User: What is the target, and where does the binder sit?

Reply: The target is a toxin from Rhodobacterales. The binder, a nanobody, sits against a patch of helices and a neighbouring strand, where hydrophobic side chains lie among charged ones. All structures and binding outcomes here are computational predictions, and none has been measured.

User: These are the sequences, each numbered sequentially along its chain rather than by an antibody scheme.

Target: MPEIKFTNAARRDLKSIFTYSTRKWGQQQAKRYADQLFVHVEKIASDAVFSKNIPSTPRDLRQSSVGRHLIIFEQTDGQILIVRVLHEAMDITRHIGQSD

Starting nanobody: EVQLVESGGGLVQPGGSLRLSCAASGFPFVFLRIAWFRQAPGKEREFVAESRTSSSITYGASVVGRFTMSRDDSKNTVYLQMNSLRAEDTAVYYCAARDWLSDSPSYDYWGQGTLVTVSS

Structure prediction before any mutation:
Amino acid sequence: MPEIKFTNAARRDLKSIFTYSTRKWGQQQAKRYADQLFVHVEKIASDAVFSKNIPSTPRDLRQSSVGRHLIIFEQTDGQILIVRVLHEAMDITRHIGQSD
Amino acid sequence: EVQLVESGGGLVQPGGSLRLSCAASGFPFVFLRIAWFRQAPGKEREFVAESRTSSSITYGASVVGRFTMSRDDSKNTVYLQMNSLRAEDTAVYYCAARDWLSDSPSYDYWGQGTLVTVSS
């Protein structure tokens, strides 16, 4: 299984999602949702979930849906890099340019 | 700061069972990868098991099939069910944690350990 890494932007996205979810639905629901996101990240790394290329972006960026979010990632030799975790309603192209 | 407290160690006969617990605090539990390590006298610390998510658990070769790790996010706790214990399982068992999102492969947070003795 490839090594899983996160950009600084993806780390901030995940922490913001947890904070928002906790405020909106309480800590138990937020923990379950965060776990769902991490489980999905592992499934991306093991090629166990559907993903697709992101049109109009640099090559090698892919997306995969989980819950209300899109995980934006890049696959390289032996590594999956999580670039962003964006809400499904966001404009992907606009937000990818802000990656660290 | 992350704090880890192990419990459940003790004396047990060969073939017996014990259940260890590790309670975590001071950090959002869902972002922690938590592992069990053990160290017998005069030996290097040995990996036992790691929980990365609620459903992603890995084991060291010496314990596969005998030990089962589990994770309870609601109690901020991981467990190690140790079955079919052998004399060579005698060790201090440590709980260790790292930030899931960190680039570092190191476990930065360690408990004080709990002693497991397997003896007649």
């Amino acid at each position: 299984m490839p090594e899983i890494k996160f950009t600084n932007a993806a780390r901030r996205d995940l922490k913001s999602i947890f904070t928002y979810s906790t405020r909106k639905w309480g800590q138990q629901q937020a923990k379950r949702y965060a776990d769902q996101l991490f489980v999905h990240v592992e499934k991306i790394a093991s090629d166990a979930v559907f993903s697709k290329n992101i049109p109009s972006t640099p090559r090698d960026l892919r997306q995969s849906s989980v819950g209300r979010h899109l995980i934006i990632f890049e696959q390289t030799d032996g590594q999956i890099l999580i670039v962003r975790v964006l809400h499904e309603a966001m404009d992907i192209t606009r937000h990818i340019g802000q990656s660290d | 700061e992350v704090q880890l407290v192990e419990s459940g160690g003790g004396l047990v006969q060969p073939g017996g069972s014990l259940r260890l617990s590790c309670a975590a605090s001071g950090f959002p539990f869902v972002f922690l990868r938590i592992a069990w390590f053990r160290q017998a006298p005069g030996k290097e610390r040995e990996f036992v098991a790691e929980s990365r998510t609620s459903s992603s658990i890995t084991y060291g070769a010496s314990v596969v099939g005998r030990f089962t790790m589990s994770r309870d996010d609601s109690k901020n706790t991981v467990y190690l069910q140790m079955n079919s214990l052998r004399a060579e399982d005698t060790a201090v068992y440590y709980c260790a944690a790292r930030d899931w999102l960190s680039d570092s492969p190191s476990y930065d947070y360690w408990g004080q350990g709990t002693l497991v003795t397997v003896s007649s």

Each step mutates the incumbent, the best nanobody so far. What does serine 54 to glycine do?

Reply: Ser54, in CDR2, hydrogen bonds to the target's Asp35 through both side chain and backbone. The variant is expected to be a much weaker binder and has no reliable pose. Glycine removes the hydroxyl and probably loosens the loop.

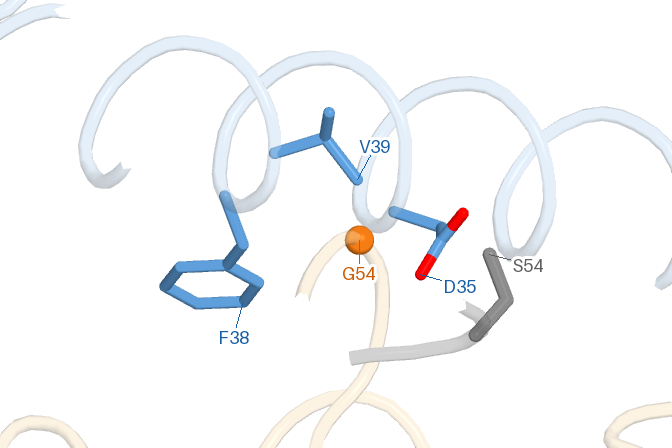
Serine 54 to glycine, overlaid on the earlier pose near Asp35, Phe38 and Val39, with the old side chain gray, the new one orange and target residues blue. Only one of the repeated predictions is pictured each time, with dashes for its possible hydrogen bonds; the text follows the consensus of the predictions, so the two can differ.

User: And serine 106 to arginine?

Reply: Ser106, in CDR3, has no lasting contact with the target. The mutation is computed to be neutral, so the incumbent stays. Arginine also makes no lasting contact, which likely explains the indifference.

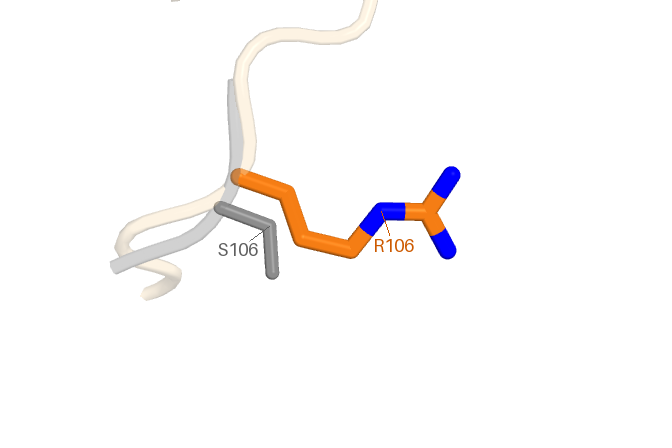
Serine 106 to arginine, with no target residue near enough to draw.

User: What about valine 30 to aspartate, phenylalanine 31 to threonine and threonine 53 to leucine together?

Reply: In CDR1, Val30 rests against the target's Phe18, Ala34, Asp35 and Phe38, and Phe31 against its Lys15, Phe18 and Phe38. Thr53, in CDR2, touches the target's Phe38 and Val39 and hydrogen bonds to its Glu42. The combination is predicted to destabilize the complex greatly, leaving its arrangement uncertain. Polar groups may suit the aromatic patch poorly, but no single mutation can be blamed.

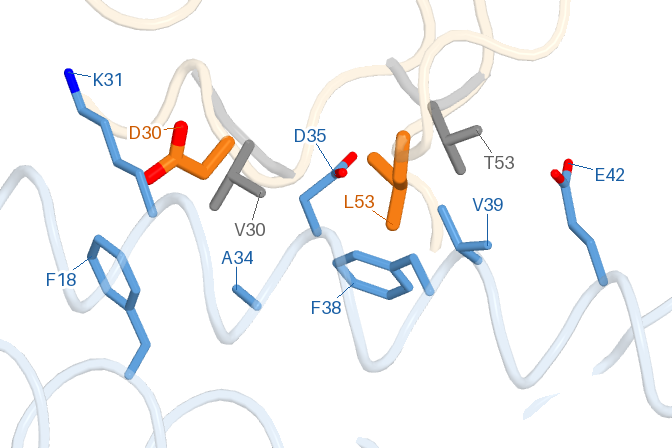
Valine 30 to aspartate and threonine 53 to leucine, overlaid on the earlier pose near target residues including Phe18, Asp35 and Phe38.

User: How does leucine 101 to isoleucine fare?

Reply: Leu101, in CDR3, nestles among the target's Phe6, Arg11, Lys15 and Phe38, and its backbone hydrogen bonds to Arg11. The mutation is computed to be unfavorable, with no dependable pose. Isoleucine is similarly hydrophobic but branches nearer the backbone, so shape probably matters.

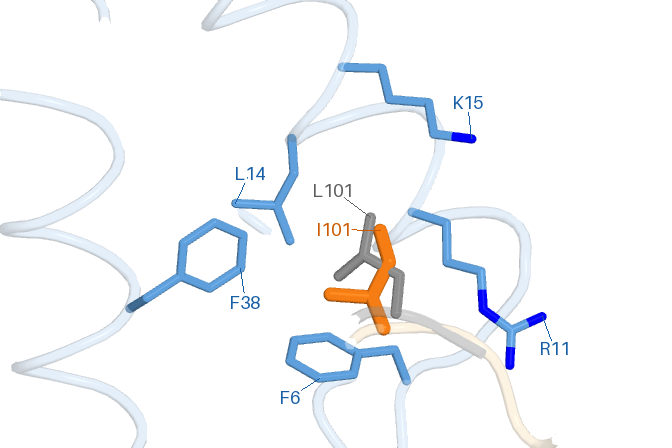
Leucine 101 to isoleucine beside the target's Phe6, Arg11, Lys15 and Phe38.

User: Phenylalanine 31 to methionine?

Reply: The nanobody's Phe31 lies against the target's Lys15, Phe18 and Phe38. A weaker binder is expected, and its placement is uncertain. A flexible chain may fit these aromatic neighbours less well than a flat ring.

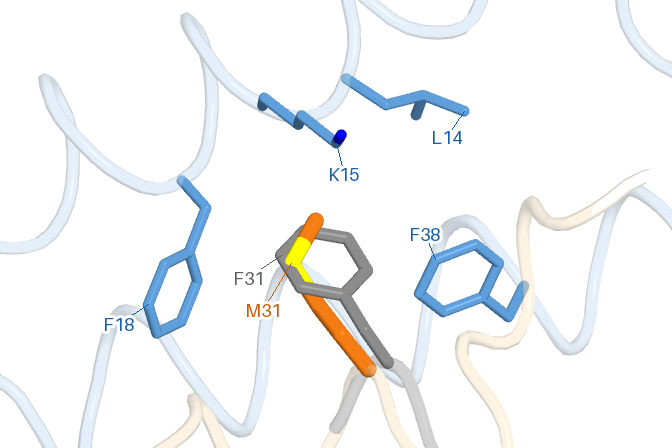
Phenylalanine 31 to methionine near the target's Leu14, Lys15, Phe18 and Phe38.

User: And phenylalanine 31 to aspartate?

Reply: This replaces the same ring beside the target's Phe18 and Phe38. It is computed to be highly unfavorable, and no convincing pose emerges. Burying a charge among hydrophobic residues is probably costly, even with the target's Lys15 nearby.

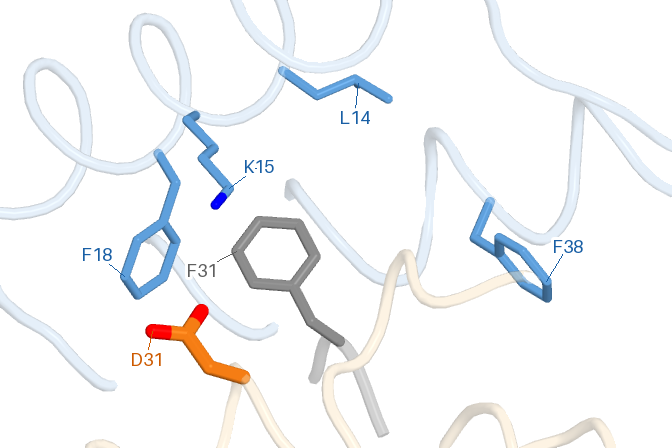
Phenylalanine 31 to aspartate near the target's Leu14, Lys15, Phe18 and Phe38.

User: What happens with serine 54 to proline?

Reply: Ser54 supplies the hydrogen bonds to the target's Asp35. Proline is predicted to destabilize the complex severely, and the model cannot place the nanobody with confidence. With neither a hydroxyl nor a backbone NH, it presumably cannot hold that carboxylate.

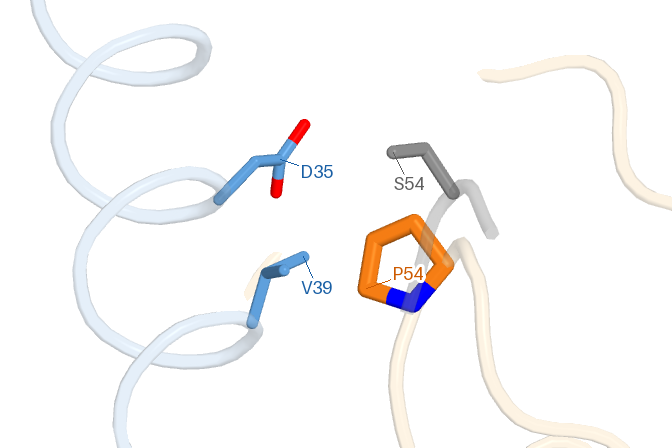
Serine 54 to proline beside the target's Asp35 and Val39.

User: Proline 28 to glutamine?

Reply: Pro28, in CDR1, leans on the target's Phe18. This variant is expected to be a stronger binder and becomes the incumbent. Gln28 still touches Phe18. The nanobody's Val30 trades the target's Phe38 for its Lys31, Thr53 loses its hydrogen bond to the target's Glu42, and framework Asp73 no longer sits near the like-charged target Asp35. The loop may settle differently, but these shifts offer no clear explanation.

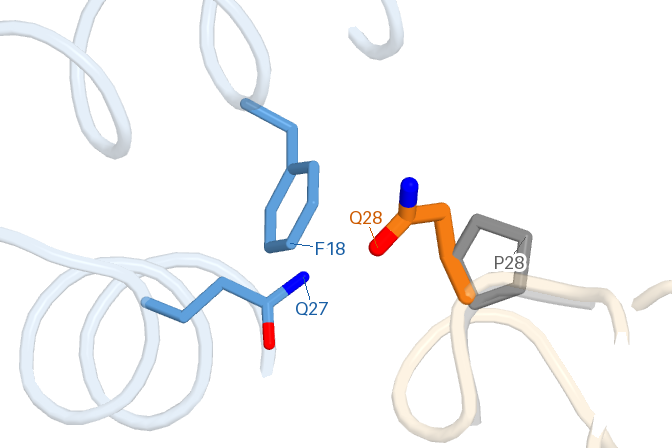
Proline 28 to glutamine near the target's Phe18 and Gln27.

User: What about serine 55 to threonine, threonine 58 to serine and serine 106 to arginine?

Reply: Ser55, in CDR2, grazes the target's Val39, while Thr58, also in CDR2, and Ser106 make no persistent contact. The set is computed to be favorable, and all three carry forward. Their contacts are unchanged, and the nanobody's Asp73 is again near the target's Asp35, so the gain is unexplained. Arg106 alone is neutral in the starting design, but nothing isolates the other two.

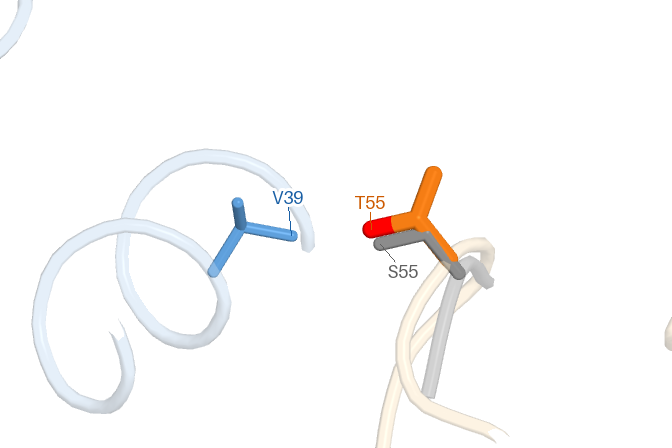
Serine 55 to threonine beside the target's Val39.

User: Phenylalanine 31 to tyrosine, tryptophan 100 to histidine and aspartate 103 to tryptophan?

Reply: Phe31 meets the target's Lys15, Phe18 and Phe38. In CDR3, Trp100 covers the target's Ile4, Phe6, Phe38 and Glu42, and Asp103 forms a salt bridge with its Arg11. A far weaker binder is expected, without a trustworthy pose. An added hydroxyl, a smaller ring and a lost charge could each contribute.

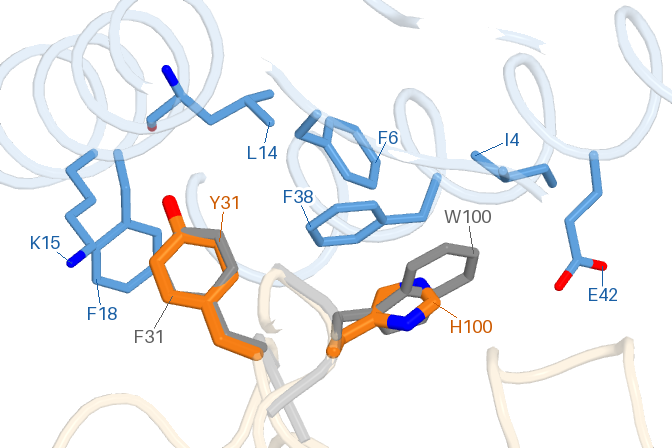
Phenylalanine 31 to tyrosine and tryptophan 100 to histidine among target residues including Ile4, Phe6, Phe18 and Phe38.

User: What does arginine 33 to lysine do?

Reply: Arg33, in CDR1, has no regular contact with the target. The mutation is predicted to stabilize the complex greatly, giving a new incumbent. Lys33 has no such contact either, but the nanobody's Trp100 now reaches the target's Val41, and its Phe31 leaves the target's Lys15. The slimmer side chain may let nearby loops settle better, though that indirect effect is only an inference.

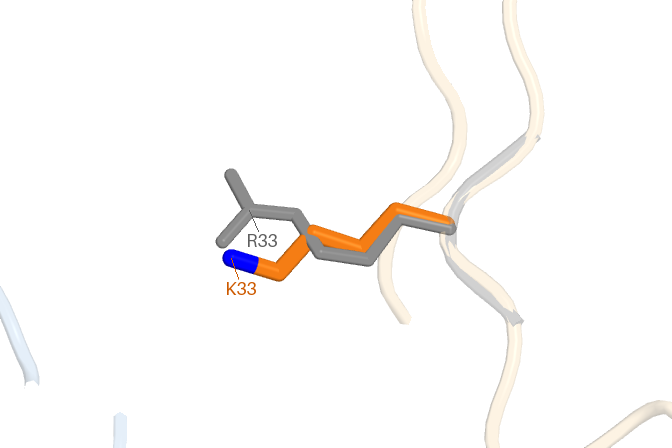
Arginine 33 to lysine, with no target residue within drawing range.

User: And glutamine 28 to proline?

Reply: Gln28 touches the target's Phe18. The reversal is computed to make little difference, so glutamine stays. Proline keeps that contact, while the nanobody's Phe31 regains the target's Lys15, Asp103 touches the target's Lys5, and Trp100 loses the target's Val41. Glutamine's earlier advantage seems to depend on the surrounding sequence.

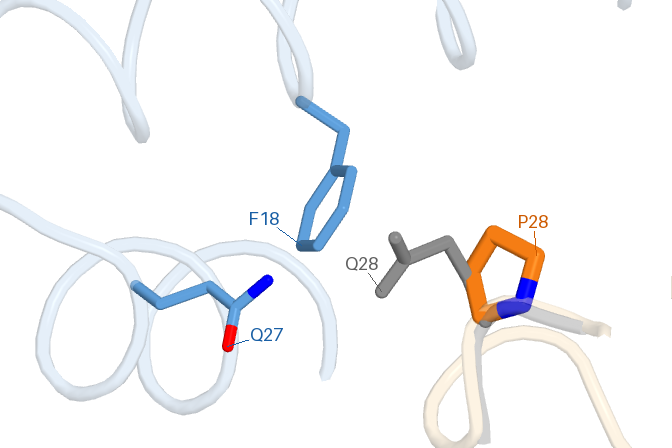
Glutamine 28 to proline near the target's Phe18 and Gln27.

User: How about valine 30 to isoleucine, arginine 52 to alanine and leucine 101 to phenylalanine?

Reply: Val30 contacts the target's Phe18, Ala34 and Asp35, Arg52 in CDR2 forms a salt bridge with its Glu42, and Leu101 sits among its Phe6, Arg11, Lys15 and Phe38. Together the mutations are computed to be very unfavorable. Ile30 keeps the same partners and Phe101 adds the target's Leu14, but Ala52 only brushes Glu42, and Trp100 loses the target's Val41. The missing salt bridge is a plausible cause, though it is not tested alone.

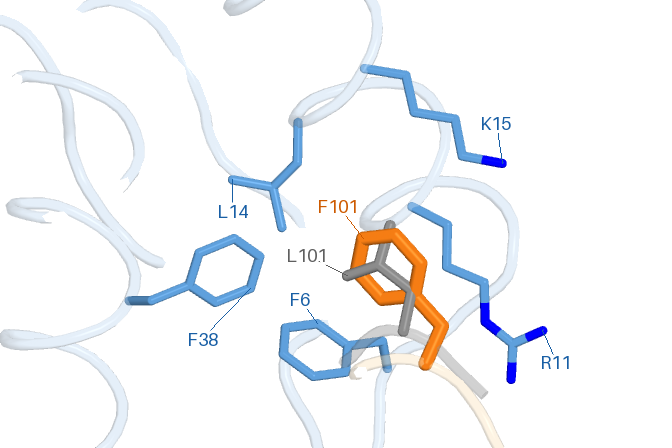
Leucine 101 to phenylalanine among the target's Phe6, Arg11, Leu14, Lys15 and Phe38.

User: Glutamine 28 to proline, serine 54 to arginine and threonine 55 to serine?

Reply: These residues respectively touch the target's Phe18, hydrogen bond to its Asp35 and skim its Val39. The prediction is a heavily destabilized complex with no settled pose. Pro28 alone is neutral here, pointing toward CDR2. Arginine could pair with Asp35 in principle but may be too long to replace serine, and Ser55's share is unknown.

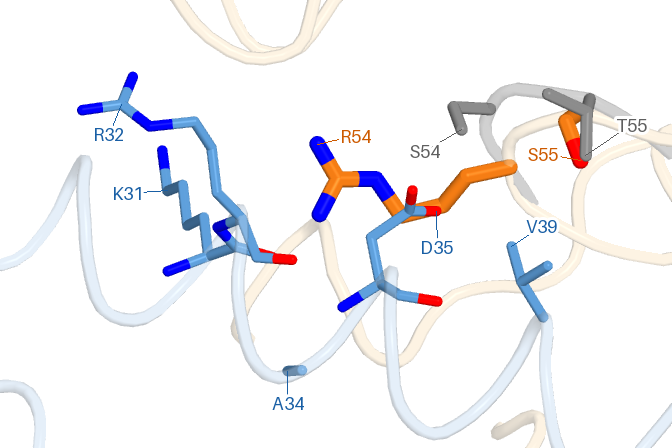
Serine 54 to arginine and threonine 55 to serine, overlaid on the earlier pose near target residues including Asp35 and Val39.

User: What about leucine 101 to valine?

Reply: Leu101 lies against the target's Phe6, Arg11, Lys15 and Phe38. Valine is expected to give a weaker binder. It keeps the backbone hydrogen bond to Arg11 but loses Lys15, which the nanobody's Phe31 now touches. Shorter than leucine and branched like isoleucine, it probably fills the space less well.

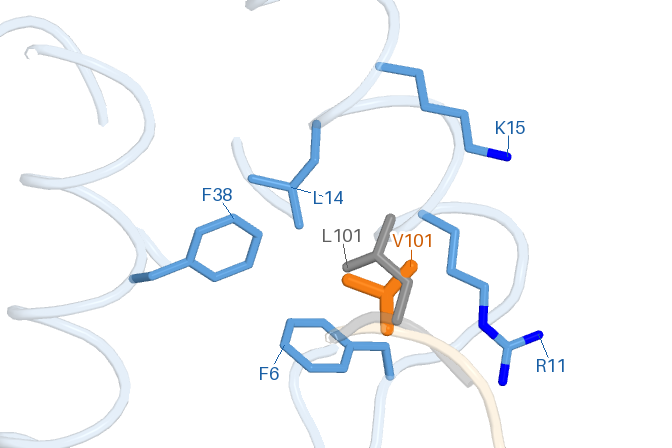
Leucine 101 to valine near the target's Phe6, Arg11, Lys15 and Phe38.

User: Threonine 53 to phenylalanine?

Reply: Thr53 tucks against the target's Phe38 and Val39. The mutation is predicted to destabilize the complex sharply, and the pose is unresolved. The space may be too tight for a ring, however hydrophobic its neighbours.

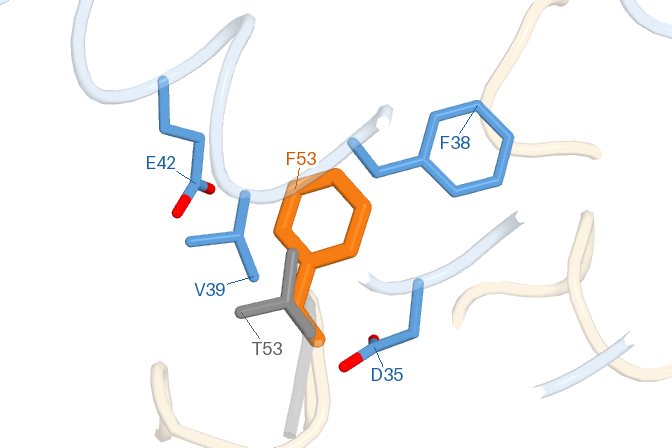
Threonine 53 to phenylalanine beside the target's Asp35, Phe38, Val39 and Glu42.

User: And leucine 101 to aspartate?

Reply: Leucine touches the target's Phe6, Phe38, Arg11 and Lys15. This is computed to be strongly unfavorable. Asp101 keeps Phe6 and forms a salt bridge with Arg11, but loses Lys15, Phe38 and the backbone hydrogen bond. The nanobody's Trp100 also leaves the target's Glu42. The charge pair apparently cannot repay the lost packing.

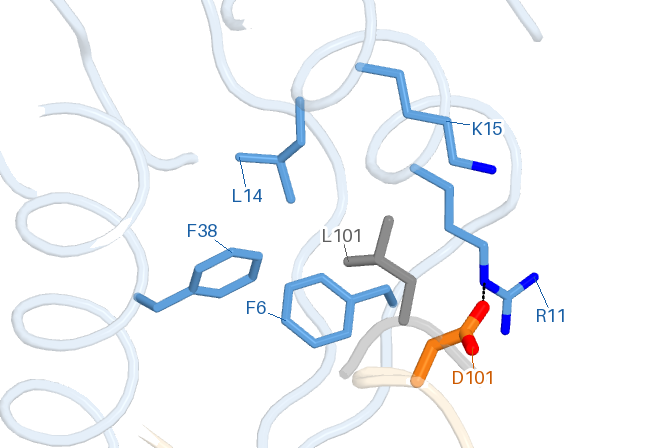
Leucine 101 to aspartate near the target's Phe6, Arg11, Lys15 and Phe38.

User: What does serine 56 to aspartate do?

Reply: Ser56, in CDR2, hydrogen bonds to the target's Glu42. The variant is expected to be a far weaker binder. Asp56 presses against Glu42, and the nanobody's Leu101 loses the target's Lys15. An attractive bond has likely given way to repulsion between negative charges.

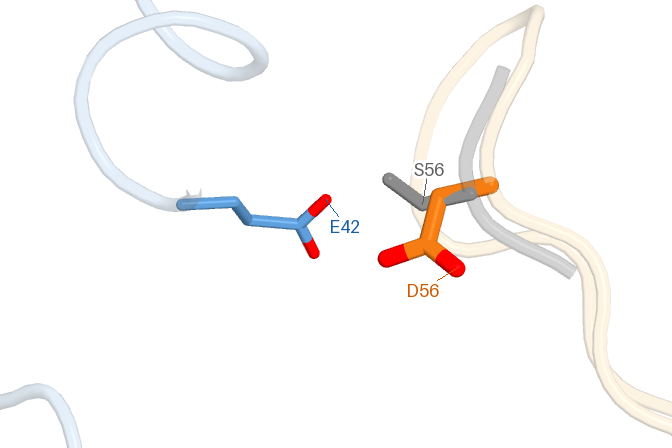
Serine 56 to aspartate beside the target's Glu42.

User: Which design is best overall?

Reply: It is the incumbent carrying Gln28, Lys33, Thr55, Ser58 and Arg106. It is expected to be a much stronger binder than the starting nanobody, and its interface is confidently modelled.

Final nanobody: EVQLVESGGGLVQPGGSLRLSCAASGFQFVFLKIAWFRQAPGKEREFVAESRTSTSISYGASVVGRFTMSRDDSKNTVYLQMNSLRAEDTAVYYCAARDWLSDSPRYDYWGQGTLVTVSS

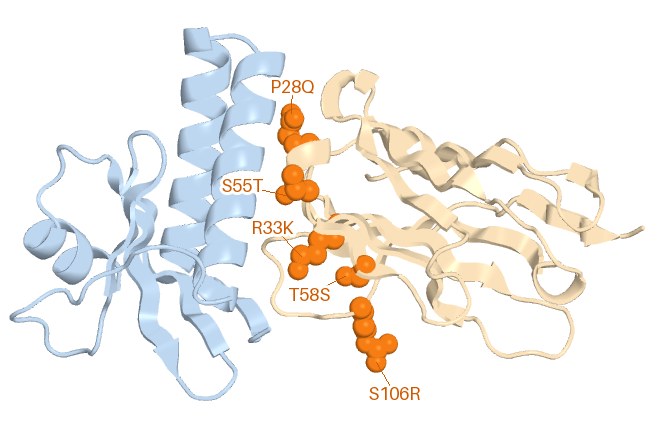
The final complex, with the target pale blue, the nanobody pale orange and side chains that differ from the start as orange spheres.

User: What does this target want from a binder?

Reply: The predictions favor well-fitted hydrophobic side chains around the target's Phe6, Phe18 and Phe38, particularly phenylalanine at nanobody position 31 and leucine at 101. The nanobody's Val30 and Trp100 share that surface, though neither is mutated alone, and position 53 appears to need something compact.

Around that core, they favor small hydrogen bond donors: Ser54 for the target's Asp35 and Ser56 for its Glu42. The nanobody's Arg52 and Asp103 form salt bridges with the target's Glu42 and Arg11, and framework Asp73 and Asn76 hydrogen bond to its Lys31, but their individual worth is untested. The predicted gains come at or beyond the interface edge, most notably with lysine at nanobody position 33.

The predictions argue against charge at nanobody positions 31 and 101, isoleucine or valine at 101, a ring at 53, losing the serine at 54, and an acidic side chain facing the target's Glu42.